The target was Ribosomal protein eL8/eL30/eS12/Gadd45 domain-containing protein, from Culicidae.

Target sequence: MVLKASDEGKMVEANGFHTVGIGSSARKALLSALEDKRLVVGLGSAIRSLAANPEQYNFCFLAPTEDHGESGSHMQEVLMEAFCFEHDIYIIRVDSADKLSRLVQSPVIASCALVRKLPAKTARRMSSAFRRSESILIEHCELYWDEPHKPVIKLPEK

Starting minibinder sequence: SSRAERRRGRLRGNQRLVEAAVEILSRDPSQVEAILELMEEYRDAHGGIADEIIRILRANPPDLPEEIRGIDYERIEDEYERAAAQ

Folding the sequences together gives this model.
């Protein structure tokens, strides 16, 4: 399933044509959540927030972690994934923690951004472009829900 | 998602946790304490698989990776589902 039927839908990037609109949609969701103060940034903070209130979240963006020879961050990443599977939170793997950190304006490199749901009333008032980008993300996640290895999407540089 | 899809998701999560623990402990046995602390901190929010990993780590068997590799996460999921249905 492609995200667009326009001439822009002919862009075939390294990760295939169905991921082209995904990166832009991910950017829009992250920027909107940042503006609304609906992001939990950082893997440890995200795990704690999700463990306490799993019902509040709908997306978990995961980037490759910086490997400092420590196994702790790997186990935390796996724990986050398991929480998301248990609570039907959509996992979106992205290609770079640097890009993710820049988009969410994190002063330190962050490998995780957990997104809180919009209240239904507010969601209905969002622009059609926003609602379309969120629908694209949801369709992507539903398509790959059962995949053991989620596809990695390329985030825009900014 | 349907109930069957949710179960498959939880089983995948259980499998991922078991595999990660086995890989970490096979490479670096000194990570037992770090894994134990993480599992204990979040056990109430993450069903029976965390409890089983904690039980094995605390028992400190001669071959931790092999004991963890042997976890029957389908049985643990069945027990989790029965407890949740109470």
């Amino acid at each position: 399933m492609v995200l667009k039927a326009s001439d822009e839908g002919k862009m075939v990037e390294a990760n295939g044509f169905h991921t082209v609109g995904i990166g832009s949609s991910a950017r829009k969701a992250l920027l909107s959540a940042l503006e609304d103060k609906r992001l939990v940034v950082g893997l440890g903070s995200a795990i704690r927030s999700l463990a306490a209130n799993p019902e509040q979240y709908n997306f978990c963006f995961l980037a490759p972690t910086e490997d400092h020879g420590e196994s702790g961050s790997h186990m935390q990443e796996v724990l986050m994934e398991a929480f998301c599977f248990e609570h039907d939170i959509y996992i979106i793997r992205v290609d770079s923690a640097d890009k993710l950190s820049r988009l969410v304006q994190s002063p330190v490199i962050a490998s995780c951004a957990l997104v809180r749901k919009l209240p239904a009333k507010t969601a209905r008032r969002m622009s059609s472009a926003f609602r379309r980008s969120e629908s694209i993300l949801i369709e992507h996640c539903e398509l790959y829900w059962d995949e053991p290895h989620k596809p990695v999407i390329k985030l825009p540089e900014k | 998602s349907s109930r069957a899809e949710r179960r498959r998701g939880r089983l995948r999560g259980n499998q991922r946790l078991v595999e990660a623990a086995v890989e970490i402990l096979s490479r670096d046995p000194s990570q037992v304490e770090a894994i134990l602390e993480l599992m204990e901190e979040y056990r109430d929010a993450h069903g029976g698989i965390a409890d089983e990993i904690i039980r094995i780590l605390r028992a400190n068997p001669p071959d931790l990776p092999e004991e963890i590799r042997g976890i029957d996460y389908e049985r643990i999921e069945d027990e989790y589902e029965r407890a949740a249905a109470q």

All structures and outcomes here were predicted by computation, and none was measured in an experiment.

## Trial 1: Arg16Phe/Gln31Leu

The mutant Arg16Phe/Gln31Leu was classed as strongly reducing predicted affinity relative to the starting design, which remained the incumbent. In the binder, Arg16 on helix 1 had formed a salt bridge with target Glu81, and Gln31 on helix 2 had rested against target Ser71. Both polar side chains became hydrophobic, but the variant could not be placed reliably, and neither edit could be blamed alone.

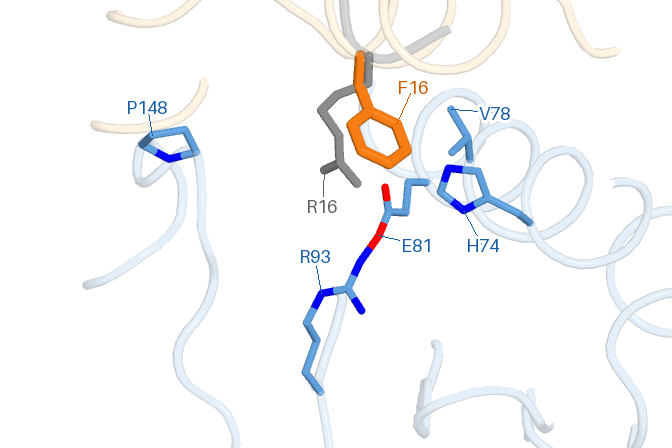
Arg16Phe, overlaid on the earlier design's pose, with the old side chain gray, the new one orange, and target His74, Val78, Glu81, Arg93 and Pro148 blue. Here and below, any dashes link polar atoms that lie close in one sampled model; the discussion ignores those that don't recur across predictions.

## Trial 2: Ala20Leu

With Ala20Leu applied, predicted binding was reduced, and the edit was dropped. The methyl group of Ala20, on helix 1, had lain against target Val78. Leucine offered more hydrophobic surface, but no dependable pose emerged; its branched shape may have suited the spot poorly.

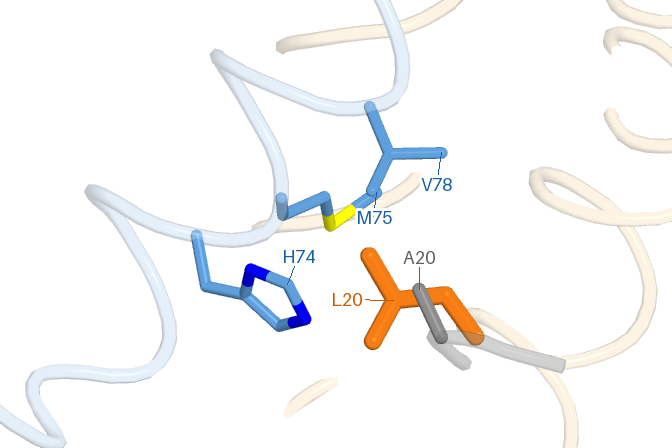
Ala20Leu beside target His74, Met75 and Val78.

## Trial 3: Ala20Tyr

What Ala20Tyr did to modelled binding was weaken it, so alanine stayed. Again the binder's placement was uncertain, leaving it unclear what replaced the contact with target Val78. Neither a larger aliphatic group nor a phenol ring had improved on the methyl.

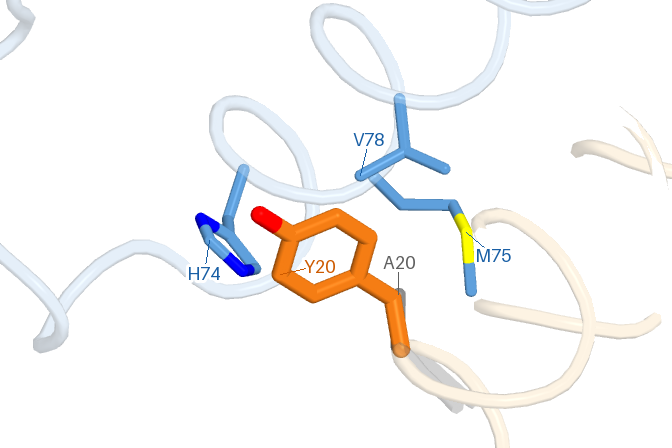
Ala20Tyr beside target His74, Met75 and Val78.

## Trial 4: Gly13Ala

Gly13Ala was classed as greatly enhancing predicted affinity, and this variant became the incumbent. Gly13, on helix 1, had only grazed target Ala82 and Phe85, whereas alanine settled against both. The added methyl probably filled a small hydrophobic gap, and may also have steadied the helix, since alanine favors that conformation far more than glycine does.

Elsewhere, binder Ser1 gained hydrogen bonding to target Glu142 and contact with target Trp145. Binder Leu17, Ile24 and Gln31 drew away from target Ala82, His74 and Ser71, respectively.

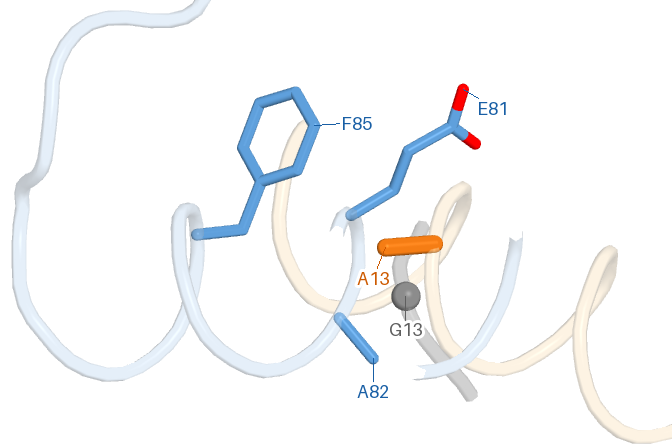
Gly13Ala with target Glu81, Ala82 and Phe85.

## Trial 5: Ala21Ile/His46Leu

With Ala21Ile/His46Leu applied, computed binding was enhanced, and both edits joined Gly13Ala in the incumbent. On helix 1, Ile21 pressed against target Met75, which alanine had scarcely reached. In the loop after helix 2, His46 had contacted target Ala82 and Phe83, while Leu46 met target Leu79 and Phe83. Both aliphatic side chains plausibly suited this nonpolar face of the target helix, although their contributions were not separated. Target Val78 also exchanged binder Leu17 and Ala20 for Arg16 as its packing partner.

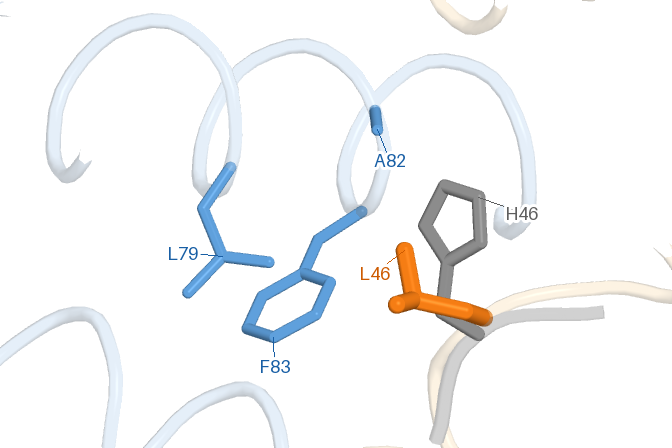
His46Leu with target Leu79, Ala82 and Phe83.

## Trial 6: Met39Trp

The predicted effect of Met39Trp was to weaken binding sharply, and the incumbent stood. Met39, on helix 2, had only brushed target Met75. Tryptophan lay against target Met75 and Leu79, while binder Leu17 shifted from target Met75 to Val78 and Ala82. The rigid indole may have disturbed the fit of its neighbors, at a cost that its own contacts did not repay.

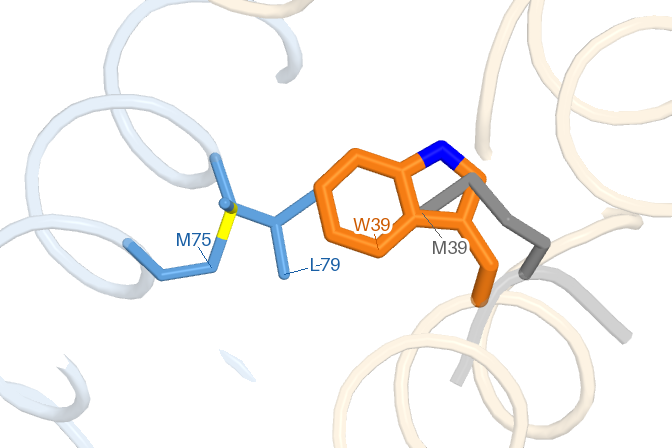
Met39Trp beside target Met75 and Leu79.

## Trial 7: Asp28Ser/Ile49Val

The mutant Asp28Ser/Ile49Val was predicted to be affinity-neutral and was not kept. Neither binder position, 28 in a loop or 49 on helix 3, had a persistent contact with the target before or after. That probably explained the tolerance for losing a charge and a methylene group.

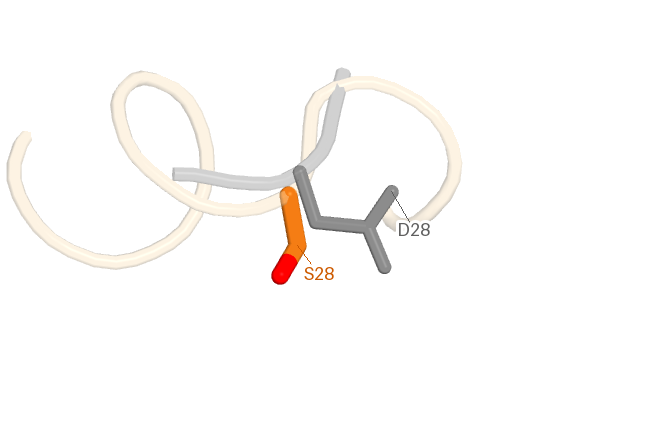
Asp28Ser, with no target residue near enough to be drawn.

## Trial 8: Glu5His

With Glu5His applied, expected binding was maintained, and the incumbent was unchanged. Both side chains at this helix 1 position leaned on target Asp146. Removing an acid beside another acid might have helped, but binder Ser1 lost some of its hold on target Glu142 and Trp145, and binder Arg6 lost packing against target Asp88. Small effects may have cancelled.

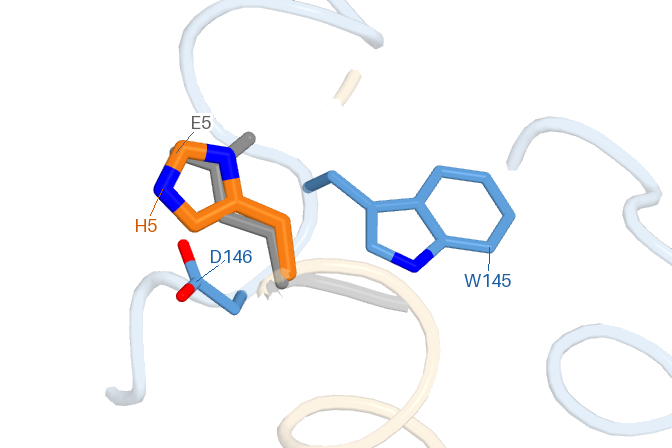
Glu5His with target Trp145 and Asp146.

## Trial 9: Leu38Tyr

What Leu38Tyr did to predicted binding was leave it much as it was, so leucine was retained. Leu38, on helix 2, had contacted target Met75, and tyrosine reached target Leu79 as well. This position apparently had room for an aromatic ring, although the wider contact brought no clear benefit.

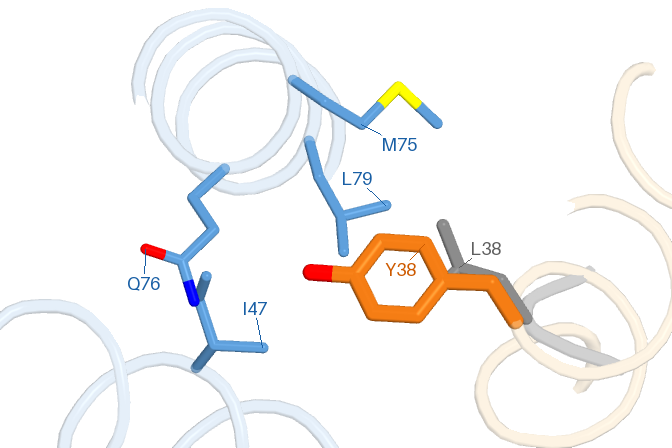
Leu38Tyr among target Ile47, Met75, Gln76 and Leu79.

## Trial 10: Leu46Ile

Leu46Ile was classed as neutral for computed affinity and was not adopted. Isoleucine covered target Leu79 and Phe83 from the binder's loop, just as leucine had. The patch seemed to accept an aliphatic group of this size regardless of where it branched.

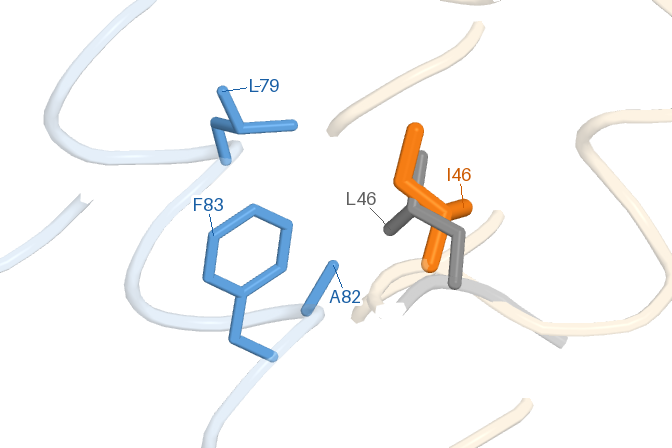
Leu46Ile with target Leu79, Ala82 and Phe83.

## Trial 11: Arg6Asn

With Arg6Asn applied, modelled binding was reduced, and arginine stayed. Arg6, on helix 1, had lain against target Trp145 and formed salt bridges with target Asp88 and Glu142. The shorter, neutral asparagine kept the tryptophan contact and hydrogen-bonded to the backbone of target Phe85, but gave up the bridges.

Binder Ser1, Glu5 and Arg10 also lost contacts, while binder Arg3 paired with target Glu86. The penalty may have reflected this wider rearrangement more than the missing charge itself.

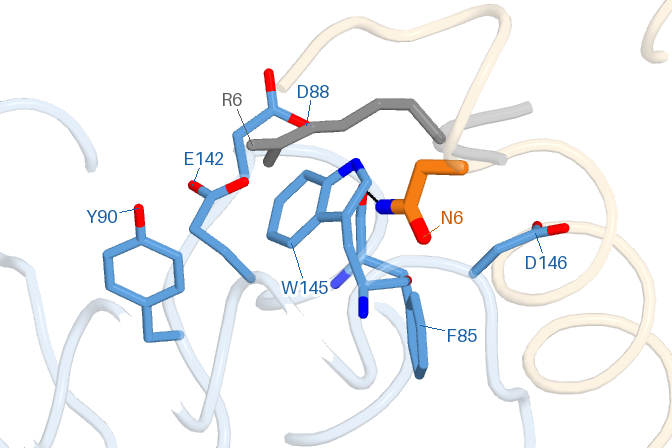
Arg6Asn among target Phe85, Asp88, Tyr90, Glu142, Trp145 and Asp146.

## Trial 12: Arg10Lys

Arg10Lys left predicted binding essentially as it was, and the incumbent held. On helix 1, lysine lay along target Phe85 and Glu86, as arginine had. Both offer a long aliphatic stem with a positive tip, so the guanidinium group itself appeared dispensable.

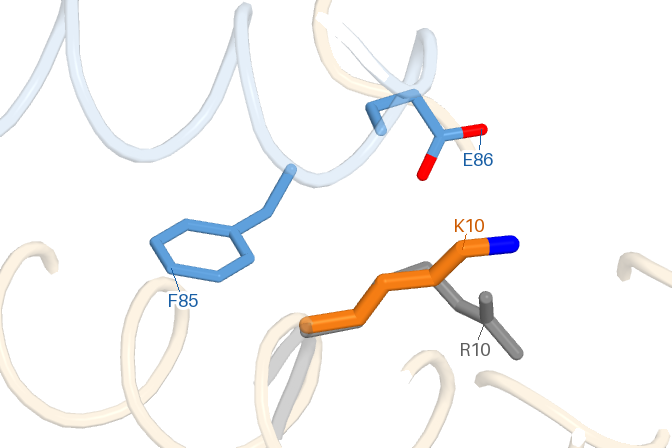
Arg10Lys beside target Phe85 and Glu86.

## Trial 13: Arg8His/Ala20His

The mutant Arg8His/Ala20His was computed to be affinity-neutral, and neither helix 1 edit was carried forward. His8 replaced a salt bridge to target Asp146 with a hydrogen bond. His20 nestled against target His74, Met75 and Val78, which alanine had only skimmed. Position 20 could therefore hold a ring in this setting, suggesting that size alone did not explain the earlier leucine and tyrosine results.

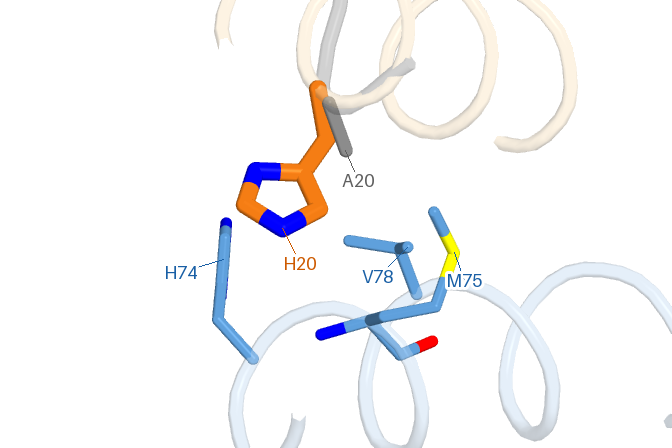
Ala20His with target His74, Met75 and Val78.

## Trial 14: Ala13Trp/Ala20Ser

With Ala13Trp/Ala20Ser applied, predicted binding fell steeply, and the pair was discarded. Ala13 had fitted against target Ala82 and Phe85; tryptophan instead met target Glu81 and Ala82. Ser20 remained at the fringe of the interface, and binder Ser1 lost target Glu142 and Trp145. An indole crowded into a small space was the likelier cause, though the serine was not tested alone.

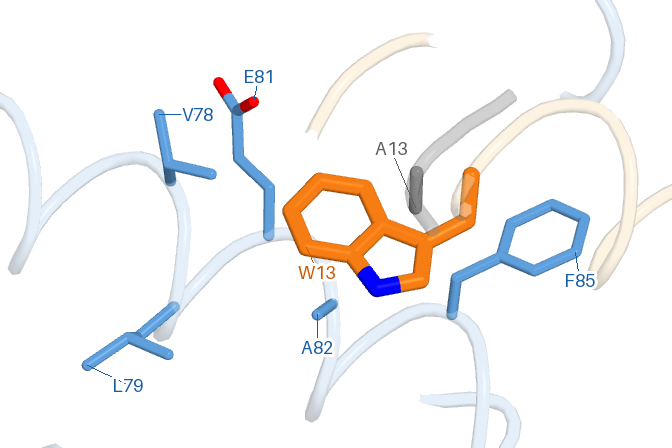
Ala13Trp among target Val78, Leu79, Glu81, Ala82 and Phe85.

## Trial 15: Arg8Gln/Met39Arg

What Arg8Gln/Met39Arg did to computed binding was weaken it severely, leaving the incumbent in place. Gln8 still touched target Asp146 but could not form a salt bridge. Arg39 found no lasting partner where methionine had brushed target Met75, and binder Leu46 lost target Leu79. A charge beside that hydrophobic patch may have been costly, but the lost bridge could also have contributed.

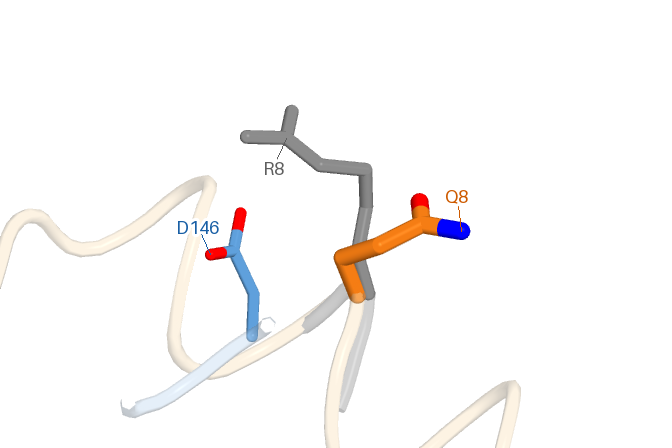
Arg8Gln beside target Asp146.

## Trial 16: Ala13Ser/Leu38Gln

Ala13Ser/Leu38Gln was classed as neutral for predicted affinity and was set aside. Serine, close to alanine in size, preserved the contacts with target Ala82 and Phe85. Gln38 retained only a glancing approach to target Met75. The result suggested that small size mattered more than strict hydrophobicity at binder position 13, and that the packing of Leu38 was expendable.

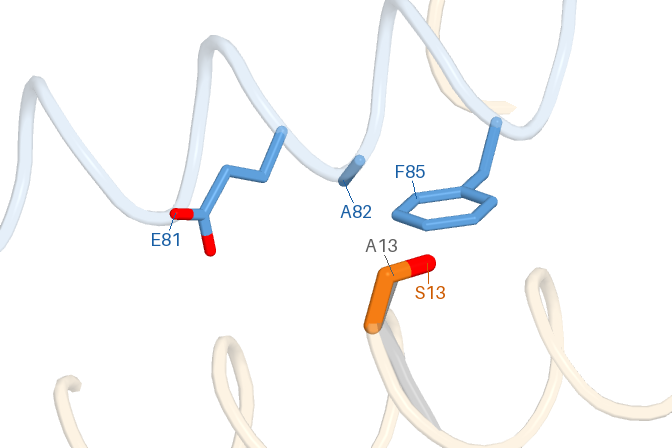
Ala13Ser with target Glu81, Ala82 and Phe85.

## Trial 17: Arg6Leu/Arg16Asn

With Arg6Leu/Arg16Asn applied, modelled binding was maintained, and the incumbent remained. Leu6 kept contact with target Trp145 without the salt bridges to target Asp88 and Glu142. Asn16 largely withdrew from target Val78 and Glu81, surrendering a bridge but also removing a positive charge from beside target Arg93. Nonpolar packing and relieved repulsion may have offset the losses, or the bridges may have been worth little.

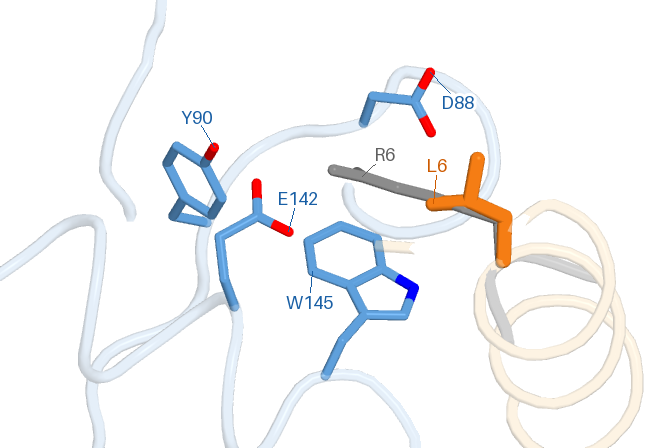
Arg6Leu among target Asp88, Tyr90, Glu142 and Trp145.

## Trial 18: Arg6Lys/Asn14Lys

Arg6Lys/Asn14Lys left expected binding about where it was and was not taken up. Lys6 preserved the contact with target Trp145 and the bridge to target Asp88, but not that to target Glu142. Farther along helix 1, Asn14 had hardly reached target Ala82, whereas Lys14 paired with target Glu86. Exchanging one ion pair for another brought no evident gain.

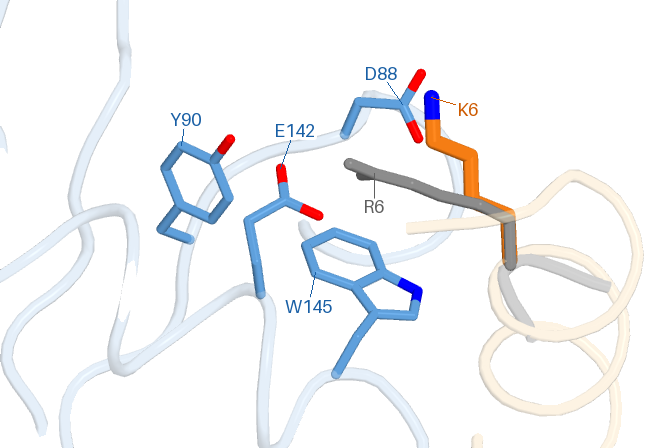
Arg6Lys among target Asp88, Tyr90, Glu142 and Trp145.

## The resulting design and the target's preferences

The best design was Gly13Ala/Ala21Ile/His46Leu, which had a confidently modelled interface and was predicted to bind far better than the start.

Its sequence: SSRAERRRGRLRANQRLVEAIVEILSRDPSQVEAILELMEEYRDALGGIADEIIRILRANPPDLPEEIRGIDYERIEDEYERAAAQ

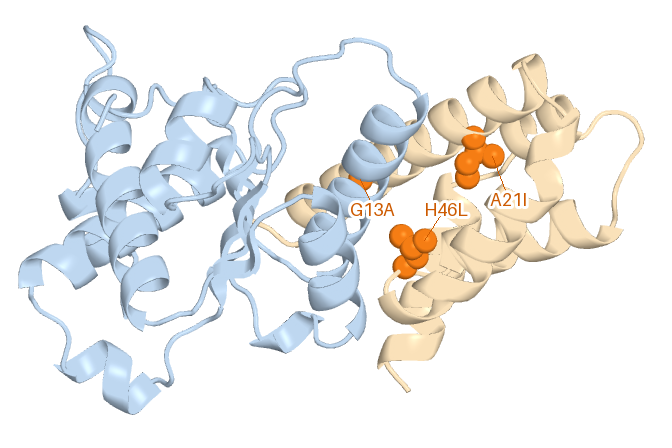
The whole final complex, with the target pale blue, the binder pale orange, and the side chains of Gly13Ala/Ala21Ile/His46Leu as orange spheres.

The predictions favored a close nonpolar fit along the target helix running through Met75 and Phe85. The clearest preference was for a small side chain at binder position 13, facing target Ala82 and Phe85: alanine far surpassed glycine, and serine was tolerated in a paired edit. Aliphatic residues at binder positions 21 and 46 were favored together, with isoleucine against target Met75 and either leucine or isoleucine against target Leu79 and Phe83. Binder Leu17, Ile24, Tyr42 and Ala45 extended this surface but were never varied, while position 38 was permissive.

Toward the binder's amino terminus, the predictions favored arginine over asparagine at position 6, beside target Trp145, and accepted lysine or leucine in paired edits. Individual salt bridges could often be traded away. The changes to avoid were Met39Trp, Arg6Asn and, at least in the starting design, leucine or tyrosine at position 20. Ala13Trp, Met39Arg and Arg16Phe were suspect too, though each was tested only alongside another edit. Added bulk and added contact did not by themselves improve predicted binding to this target.